The target is the ribosomal processing cysteine protease Prp from Acidaminococcaceae, possibly one domain of it, and the binder is a nanobody; residues in both are numbered straight along the chain shown.

Target sequence: MITIDLYRNHKGEITGFRSQGHAGDAPAGESVICAWVSAATQMALVGLEQQLKYPVDYQVDQDKGVLQVTLQRTPDIKTQTLLGSMETVLYQLAEQCPQDVRIREHGGEMNV

Starting nanobody: EVQLVESGGGLVQAGGSLRLSCVASGIDVEDDTLAWYRQPPGNERDWVATISEYHTRYADSVKGRFTVSRDNAKNTLYLQMNSLEPEDTATYYCWDQDDRIWGQGTLVTVSS

Here is the predicted structure of the unmutated complex.
């Protein structure tokens, strides 16, 4: 099971995320689902750190399949474009593969 | 223990409407990400709609016709299905992402 944690502030802006775990019974690094999650999360991280030069704190543990990213400054339209795109792709994956990927949401505005 | 029980299925003519219910026990509907899936006869289970704290999402095939909602006081998830088509014929399942549990399903048959 891959668990994606999305963290939001009270305005509903994404302030960080954590990806952890491995998909299904496949060994680490051999799952198409793990590759899809890695591509989406790495693209967001590259966009934040290398393209935007935006201050982020991130931690990686390859053995446990952990990537955690936290914005170090107030979110803006550019950060939310990258993180919102990542979120959309990850939701599409979780919808197709409910046994392998789940998304948990923390903070922000309540759901109606 | 977590339990999901669907109801409200039945026979309806094309163009008609139905409302499905999924009553949850052992979880708080407000806190969980819940979804509707459907399994057409002889086919695989397909994603229909998801409700989470921040978003509702719909499969393209049901957008504008189906509405997912929840009633926290009744710990119940709903699926309002309008403008039903024969292709909507399926067993509809409630899915709890956090507990990884399926309901028993409720059959919807849409006749021409």
């Amino acid at each position: 099971m891959i668990t994606i944690d999305l963290y939001r502030n009270h305005k509903g802006e994404i302030t960080g995320f954590r990806s952890q775990g491995h998909a299904g019974d496949a060994p680490a690094g051999e799952s198409v689902i793990c590759a899809w999650v890695s591509a989406a999360t790495q693209m967001a991280l590259v966009g934040l750190e290398q393209q935007l030069k935006y201050p982020v704190d991130y931690q990686v543990d390859q053995d446990k399949g952990v990537l955690q990213v936290t914005l170090q400054r107030t979110p803006d339209i550019k950060t939310q474009t990258l993180l919102g795109s990542m979120e959309t792709v990850l939701y599409q994956l979780a919808e197709q593969c409910p046994q392998d990927v789940r998304i948990r949401e923390h903070g922000g505005e309540m759901n109606v | 223990e977590v339990q999901l029980v669907e109801s409200g299925g039945g026979l309806v003519q094309a163009g008609g409407s139905l409302r499905l219910s999924c009553v949850a026990s052992g979880i708080d509907v407000e806190d969980d990400t819940l979804a509707w899936y459907r399994q057409p006869p002889g086919n695989e289970r397909d994603w229909v709609a998801t409700i989470s704290e921040y978003h509702t999402r719909y499969a393209d095939s049901v957008k504008g016709r189906f509405t997912v909602s929840r009633d926290n006081a009744k710990n119940t998830l709903y699926l309002q299905m309008n403008s039903l088509e024969p292709e909507d014929t399926a067993t509809y399942y409630c899915w709890d992402q956090d507990d990884r549990i399926w309901g028993q399903g409720t059959l919807v048959t849409v006749s021409s």

Every structure and every outcome below is computed by a structure prediction model, not measured, and no experiment has confirmed any of them.

What happens if T33 in CDR1 becomes serine while Q97 in CDR3 becomes arginine, T33S + Q97R? The pair is predicted to be strongly damaging, and the parent stays as it is. In the parent, Q97 lies against the target's R102 and its side chain hydrogen-bonds to the backbone of I103, while T33 makes only slight contact with I103. The model no longer places this candidate reliably, so there are no new contacts to read. A likely factor is the loss of Q97's neutral amide, which suits this strand, in exchange for a full charge.

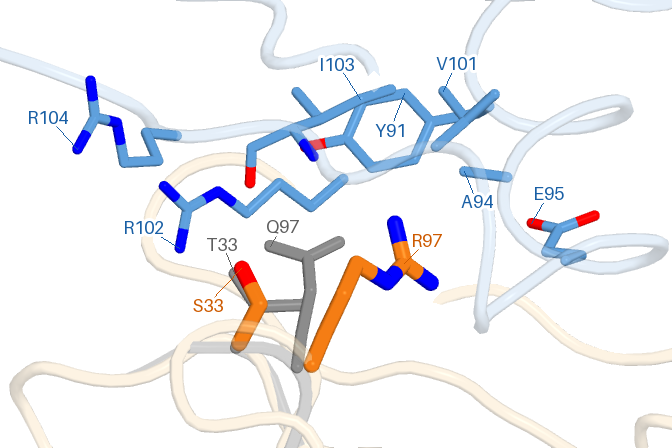
T33S and Q97R laid onto the parent's pose, with old side chains in gray, new ones in orange and target residues including R102 and I103 in blue. Only one of the repeated predictions is pictured each time, with dashes for its possible hydrogen bonds; only those that persist from model to model count as bonds in the text.

Can CDR2 take a greasier residue at 50 and a smaller one at 57, T50I + R57S? This candidate is predicted to be strongly damaging, so the parent is kept. R57 forms a salt bridge with the target's E95 and lies against Y91, both on a helix; T50 only grazes E95. No dependable binding pose remains. Serine is short and uncharged, so it cannot replace that salt bridge, which probably matters here, though T50I may contribute too.

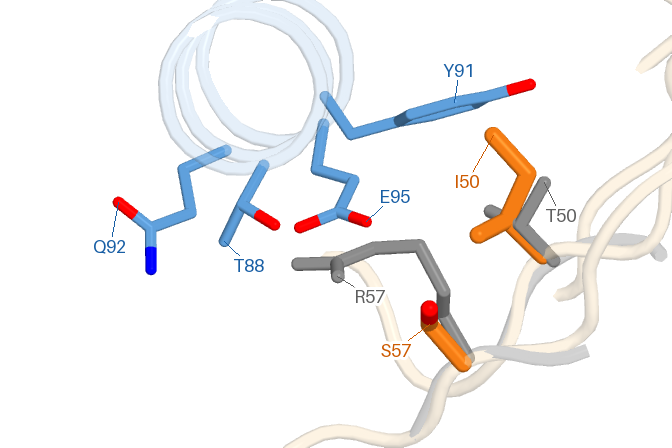
T50I and R57S laid onto the parent's pose, near the target's Y91 and E95.

What if two neighboring polar residues in CDR2 turn hydrophobic, S52F + E53L? The prediction is strongly damaging, and the parent remains. S52 hydrogen-bonds to the target's E105, and its backbone bonds to N111, near the target's C-terminal end. E53 meets N111 backbone to backbone. The candidate has no trustworthy pose. Phenylalanine is bulky and its side chain cannot hydrogen-bond to E105, a plausible reason for the loss, but the two mutations can't be separated.

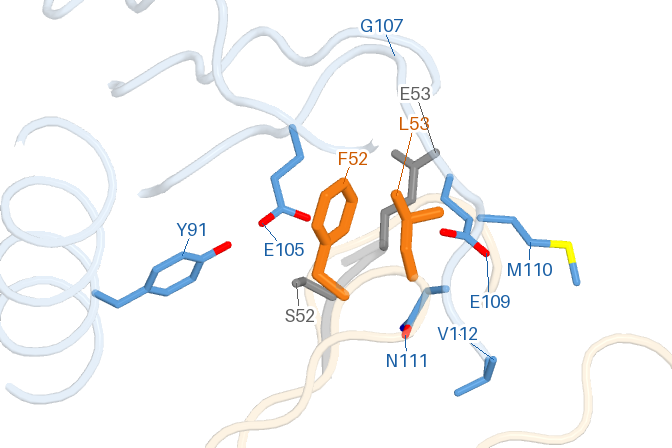
S52F and E53L laid onto the parent's pose, near the target's E105 and N111.

Does a flexible side chain at 52 fare differently if 53 keeps its negative charge, S52M + E53D? It is also predicted to be strongly damaging, and the parent carries on. The contacts at stake are the same: S52 with the target's E105 and N111, and the backbone of E53 with N111. The model finds no settled arrangement for the pair. Methionine, like phenylalanine, is larger than serine and lacks its hydroxyl, which may be what hurts; E53D keeps the charge but shortens the side chain.

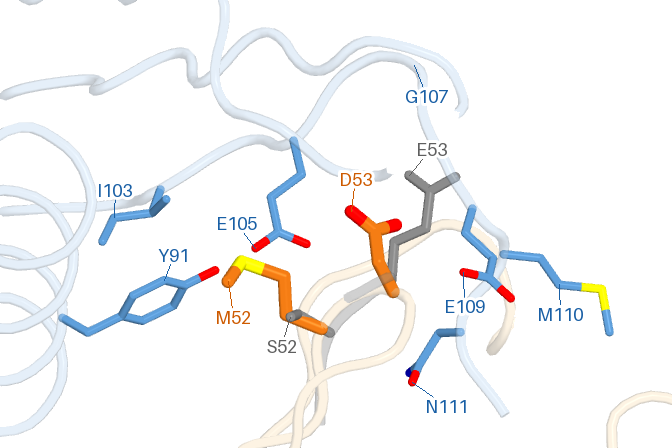
S52M and E53D laid onto the parent's pose, near the target's E105 and N111.

Could CDR2 trade its tyrosine for a positive charge beside a slightly larger polar residue, S52N + Y54R? Predicted to be strongly damaging, this candidate is dropped in favor of the parent. Y54 is a hub: it lies against the target's R8, E105, G107, G108 and E109, and its hydroxyl hydrogen-bonds to the backbone of G107. With arginine there, the complex is no longer confidently modelled. Arginine lacks the aromatic ring and brings a positive charge near R8, so a poorer fit is likely, although S52N changed at the same time.

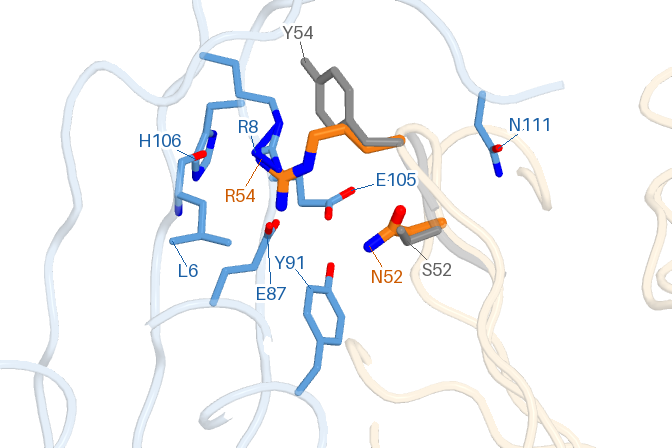
S52N and Y54R laid onto the parent's pose, near the target's R8 and E105.

What if the tyrosine becomes leucine and the arginine becomes asparagine, Y54L + R57N? The change is predicted to be strongly damaging, so the parent stands. Y54 covers the strand around the target's E105 and G107, while R57 pairs with E95 on the helix. Neither set of contacts can be traced in the candidate, whose pose is unreliable. Leucine has no ring or hydroxyl and asparagine has no charge, so both replacements plausibly cost something; the prediction doesn't say which costs more.

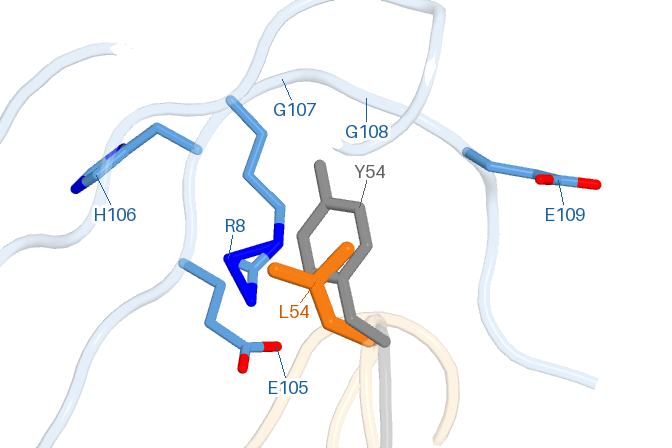
Y54L laid onto the parent's pose, near the target's R8, E105 and G107.

How does the interface respond to a small polar residue in CDR2 and a reversed charge in CDR3, E53T + D98R? This is predicted to be strongly damaging, and the parent is unchanged. E53 makes its backbone contact with the target's N111, and D98 sits close to R102 with only light contact. The candidate loses its confident pose. Placing arginine near R102 sets like charges side by side, a reasonable suspect, but E53T is not cleared.

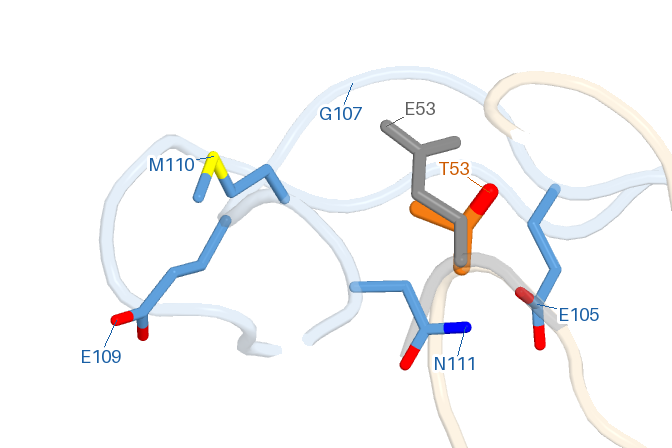
E53T laid onto the parent's pose, near the target's E105 and N111.

What if CDR2 gains a methyl group at 52 and swaps histidine for isoleucine at 55, S52T + H55I? The pair is predicted to be advantageous and becomes the new parent. H55 had hydrogen-bonded to the target's R8 and E87 and touched Y91; I55 simply lies against Y91. T52 rests on E105 without the hydrogen bonds S52 made. Elsewhere, T50 gains a hydrogen bond to E95 and R100 gains one to Q99, while E53 loses its link to N111. Isoleucine's greasy side chain probably suits the aromatic Y91, though the gain belongs to the pair.

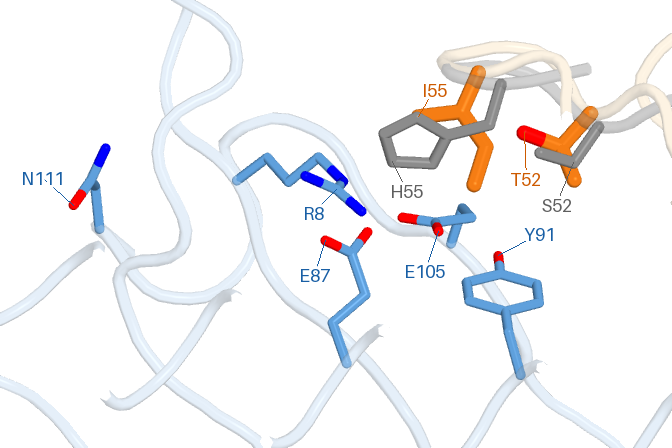
S52T and H55I, near the target's Y91, E105, R8 and E87.

Can CDR1 give up a charge at 30 and turn hydrophobic at 33, E30S + T33V? Together they are predicted to be advantageous, and the candidate becomes the parent. Position 30 has no steady target contact before or after. V33 lightly touches the target's Y91, I103 and E105, where T33 had brushed only I103. Y54 now reaches G12 but leaves G107's surface, and the backbone of D98 hydrogen-bonds to R102. Valine's nonpolar side chain may sit more comfortably near Y91 and I103; the contacts give E30S no clear role.

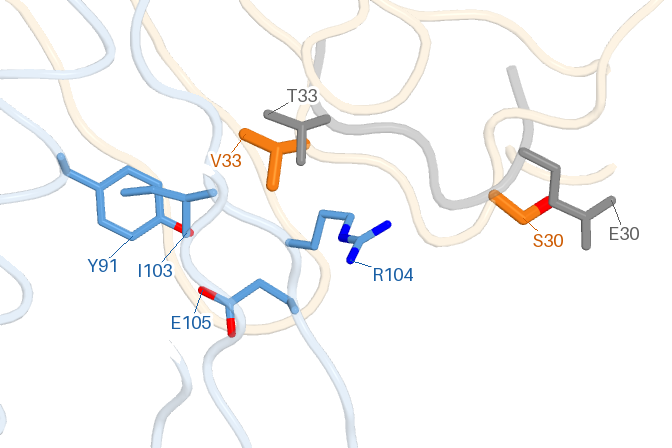
E30S and T33V, near the target's Y91, I103 and E105.

What becomes of CDR3 if it loses both charges, D98S + R100P? The outcome is predicted to be strongly damaging, and the parent is retained. This time the pose can be read. S98 swaps a backbone hydrogen bond with the target's R102 for a side-chain one to the backbone of I103. R100 had lain against M1 and hydrogen-bonded to Q99; P100 touches M1 and R102 but makes no hydrogen bond. Proline's side chain has no polar group to offer Q99, which probably explains part of the loss.

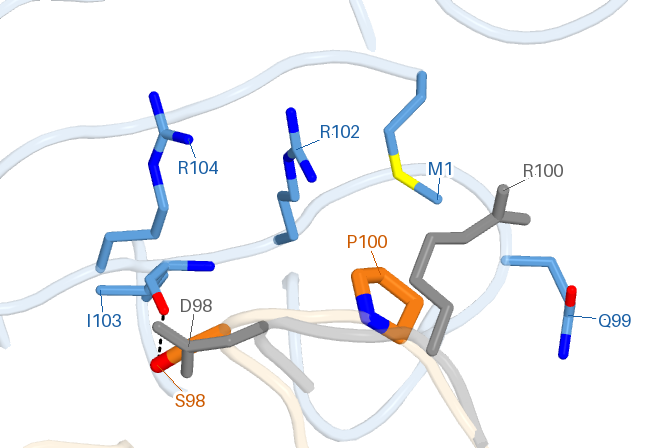
D98S and R100P, near the target's M1, Q99, R102 and I103.

Are the tyrosine's ring and the arginine's charge enough on their own, Y54F + R57K? Even these conservative mutations are predicted to be strongly damaging together, so the parent stays. F54 keeps the ring but loses the hydroxyl that bonds to the backbone of the target's G107. K57 keeps the positive charge that faces E95 but has a different head group. The model settles on no clear pose. The missing hydroxyl is a likely cost, while the share owed to R57K is unknown.

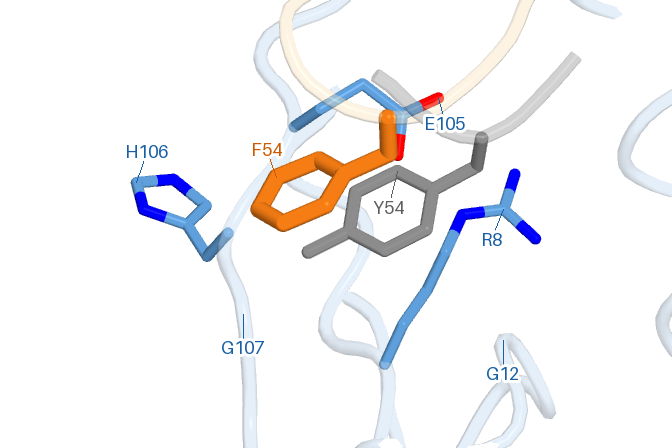
Y54F, near the target's R8, G12, E105 and G107.

Would trimming 52 and putting an acid at 97 suit the strand, T52A + Q97D? It is predicted to be strongly damaging, and the parent is kept. T52 lies against the target's Y91 and E105; Q97 lies against R102 and bonds to the backbone of I103. The candidate cannot be placed with confidence. An acid might seem a natural partner for R102, but aspartate is shorter than glutamine and lacks its amide, so Q97's existing contacts are probably hard to replace.

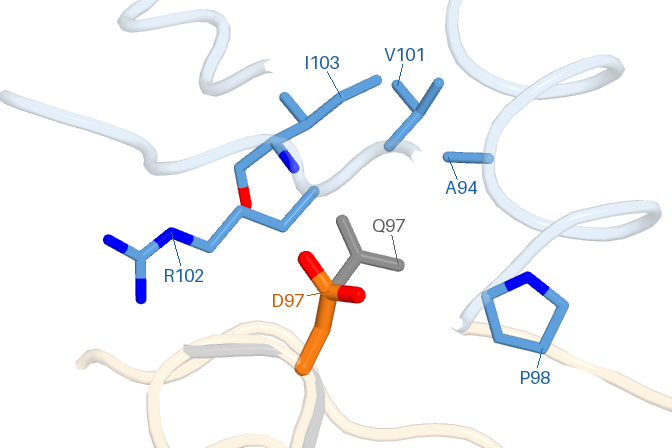
Q97D laid onto the parent's pose, near the target's R102 and I103.

What if 33 returns to threonine and CDR3's arginine becomes glutamine, V33T + R100Q? The pair is predicted to be damaging, less severely than most failures so far, and the parent remains. T33 keeps only a faint touch on the target's I103. Q100 grazes M1, P98 and Q99, without the hydrogen bonds R100 made to Q99. D98 also loses its backbone bond to R102, and Y54 shifts from G12 to H106. Glutamine is shorter and uncharged, so it likely holds this corner less firmly.

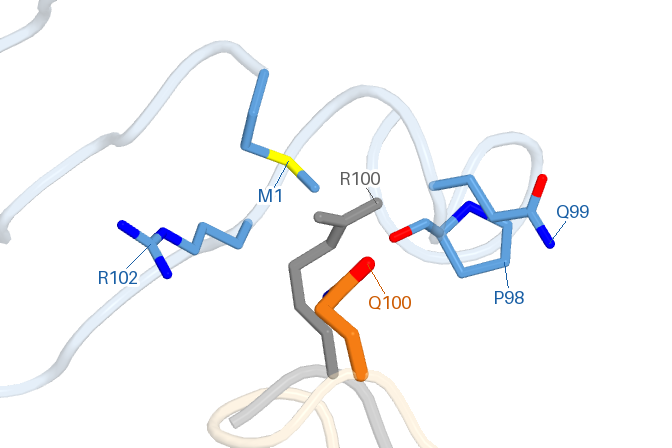
R100Q, near the target's M1, P98, Q99 and R102.

What if CDR2 goes back to serine at 52 and replaces the neighboring acid with asparagine, T52S + E53N? This is predicted to be advantageous, and the candidate becomes the parent. S52 touches the target's Y91 and E105 more lightly than T52 did, and position 53 has no steady target contact before or after. The listed contacts therefore don't explain the gain, and neither mutation can claim it alone.

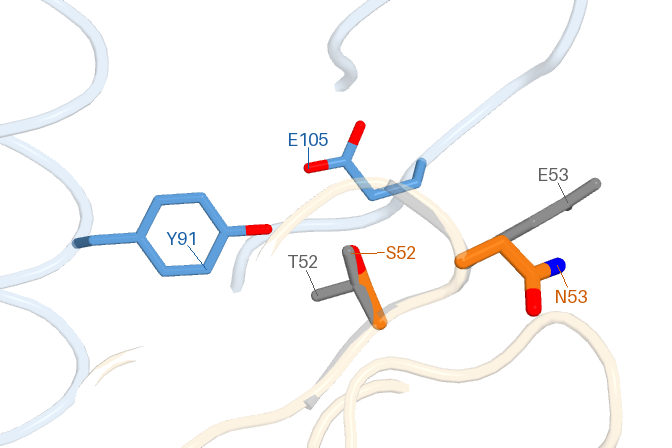
T52S and E53N, near the target's Y91 and E105.

Is there room for an aromatic residue at 52 if 98 becomes hydrophobic, S52Y + D98M? The prediction is strongly damaging, and the parent holds. S52 sits lightly beside the target's Y91 and E105, and D98 hydrogen-bonds through its backbone to R102. No reliable pose survives. Tyrosine is far bulkier than serine and may crowd this spot, while methionine removes a negative charge near R102; either could be at fault.

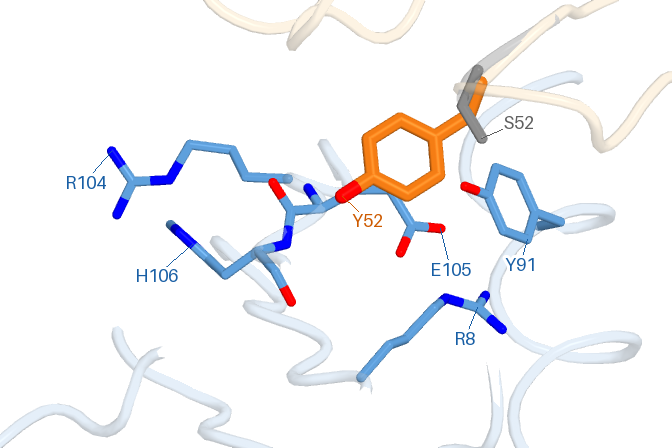
S52Y laid onto the parent's pose, near the target's Y91 and E105.

Can glutamine and glutamate trade places with what CDR2 and CDR3 already have, Y54Q + Q97E? This candidate is predicted to be strongly damaging, so the parent goes forward unchanged. Y54 lies against the target's R8, G12 and E105 and bonds to the backbone of G107; Q97 meets R102 and I103. The model loses its confident pose. Q54 is polar but has no ring, and E97 is close to glutamine in size but carries a charge in place of the amide, so both probably fit less well.

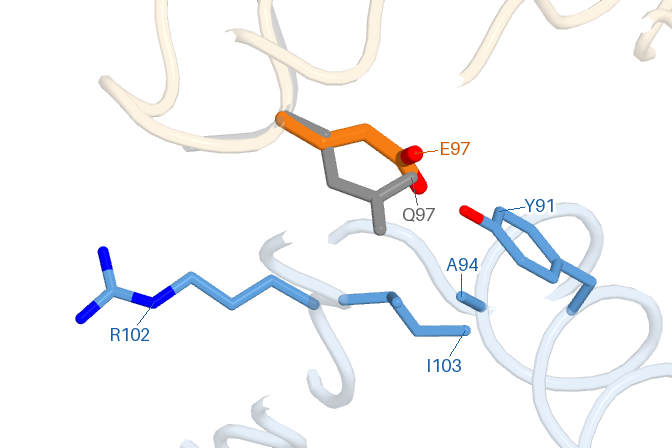
Q97E laid onto the parent's pose, near the target's R102 and I103.

The overall best is the candidate that introduced T52S + E53N. Compared with the starting nanobody it carries E30S, T33V, E53N and H55I, with S52 back to its original serine, and it is predicted to be far better.

Final nanobody: EVQLVESGGGLVQAGGSLRLSCVASGIDVSDDVLAWYRQPPGNERDWVATISNYITRYADSVKGRFTVSRDNAKNTLYLQMNSLEPEDTATYYCWDQDDRIWGQGTLVTVSS

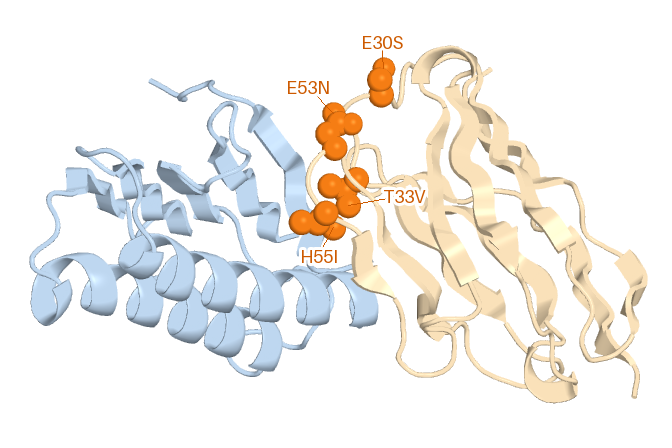
The whole final complex, with the target in pale blue, the binder in pale orange and the side chains that differ from the start as orange spheres.

What does this target want from a binder? The predictions favor a tyrosine at 54, with both ring and hydroxyl, against the target's R8, G12, E105 and G107: arginine, leucine, phenylalanine and glutamine all fail there, though always alongside a second mutation. They favor arginine at 57, facing E95 and Y91; serine, asparagine and even lysine appear in failed pairs.

In CDR3, they favor a neutral glutamine at 97 beside R102 and I103, where arginine, aspartate and glutamate all fare badly. Aspartate at 98 and arginine at 100, near R102 and Q99, also look worth keeping. Y37, W47 and W95 contact the E95 to P98 region, but no mutation tests them.

Near Y91, a hydrophobic residue at 55 and a small one at 33 seem to help, with isoleucine and valine the examples here. At 52, the predictions favor something small with a hydroxyl, serine or threonine, over bulky side chains. Asparagine at 53 belongs to the best design for reasons the contacts don't show. The things to avoid are new charges at 97, lost charges at 57 and 100, and bulk at 52. Because every candidate changes two positions at once, each of these lessons is a lead to test, not a settled rule.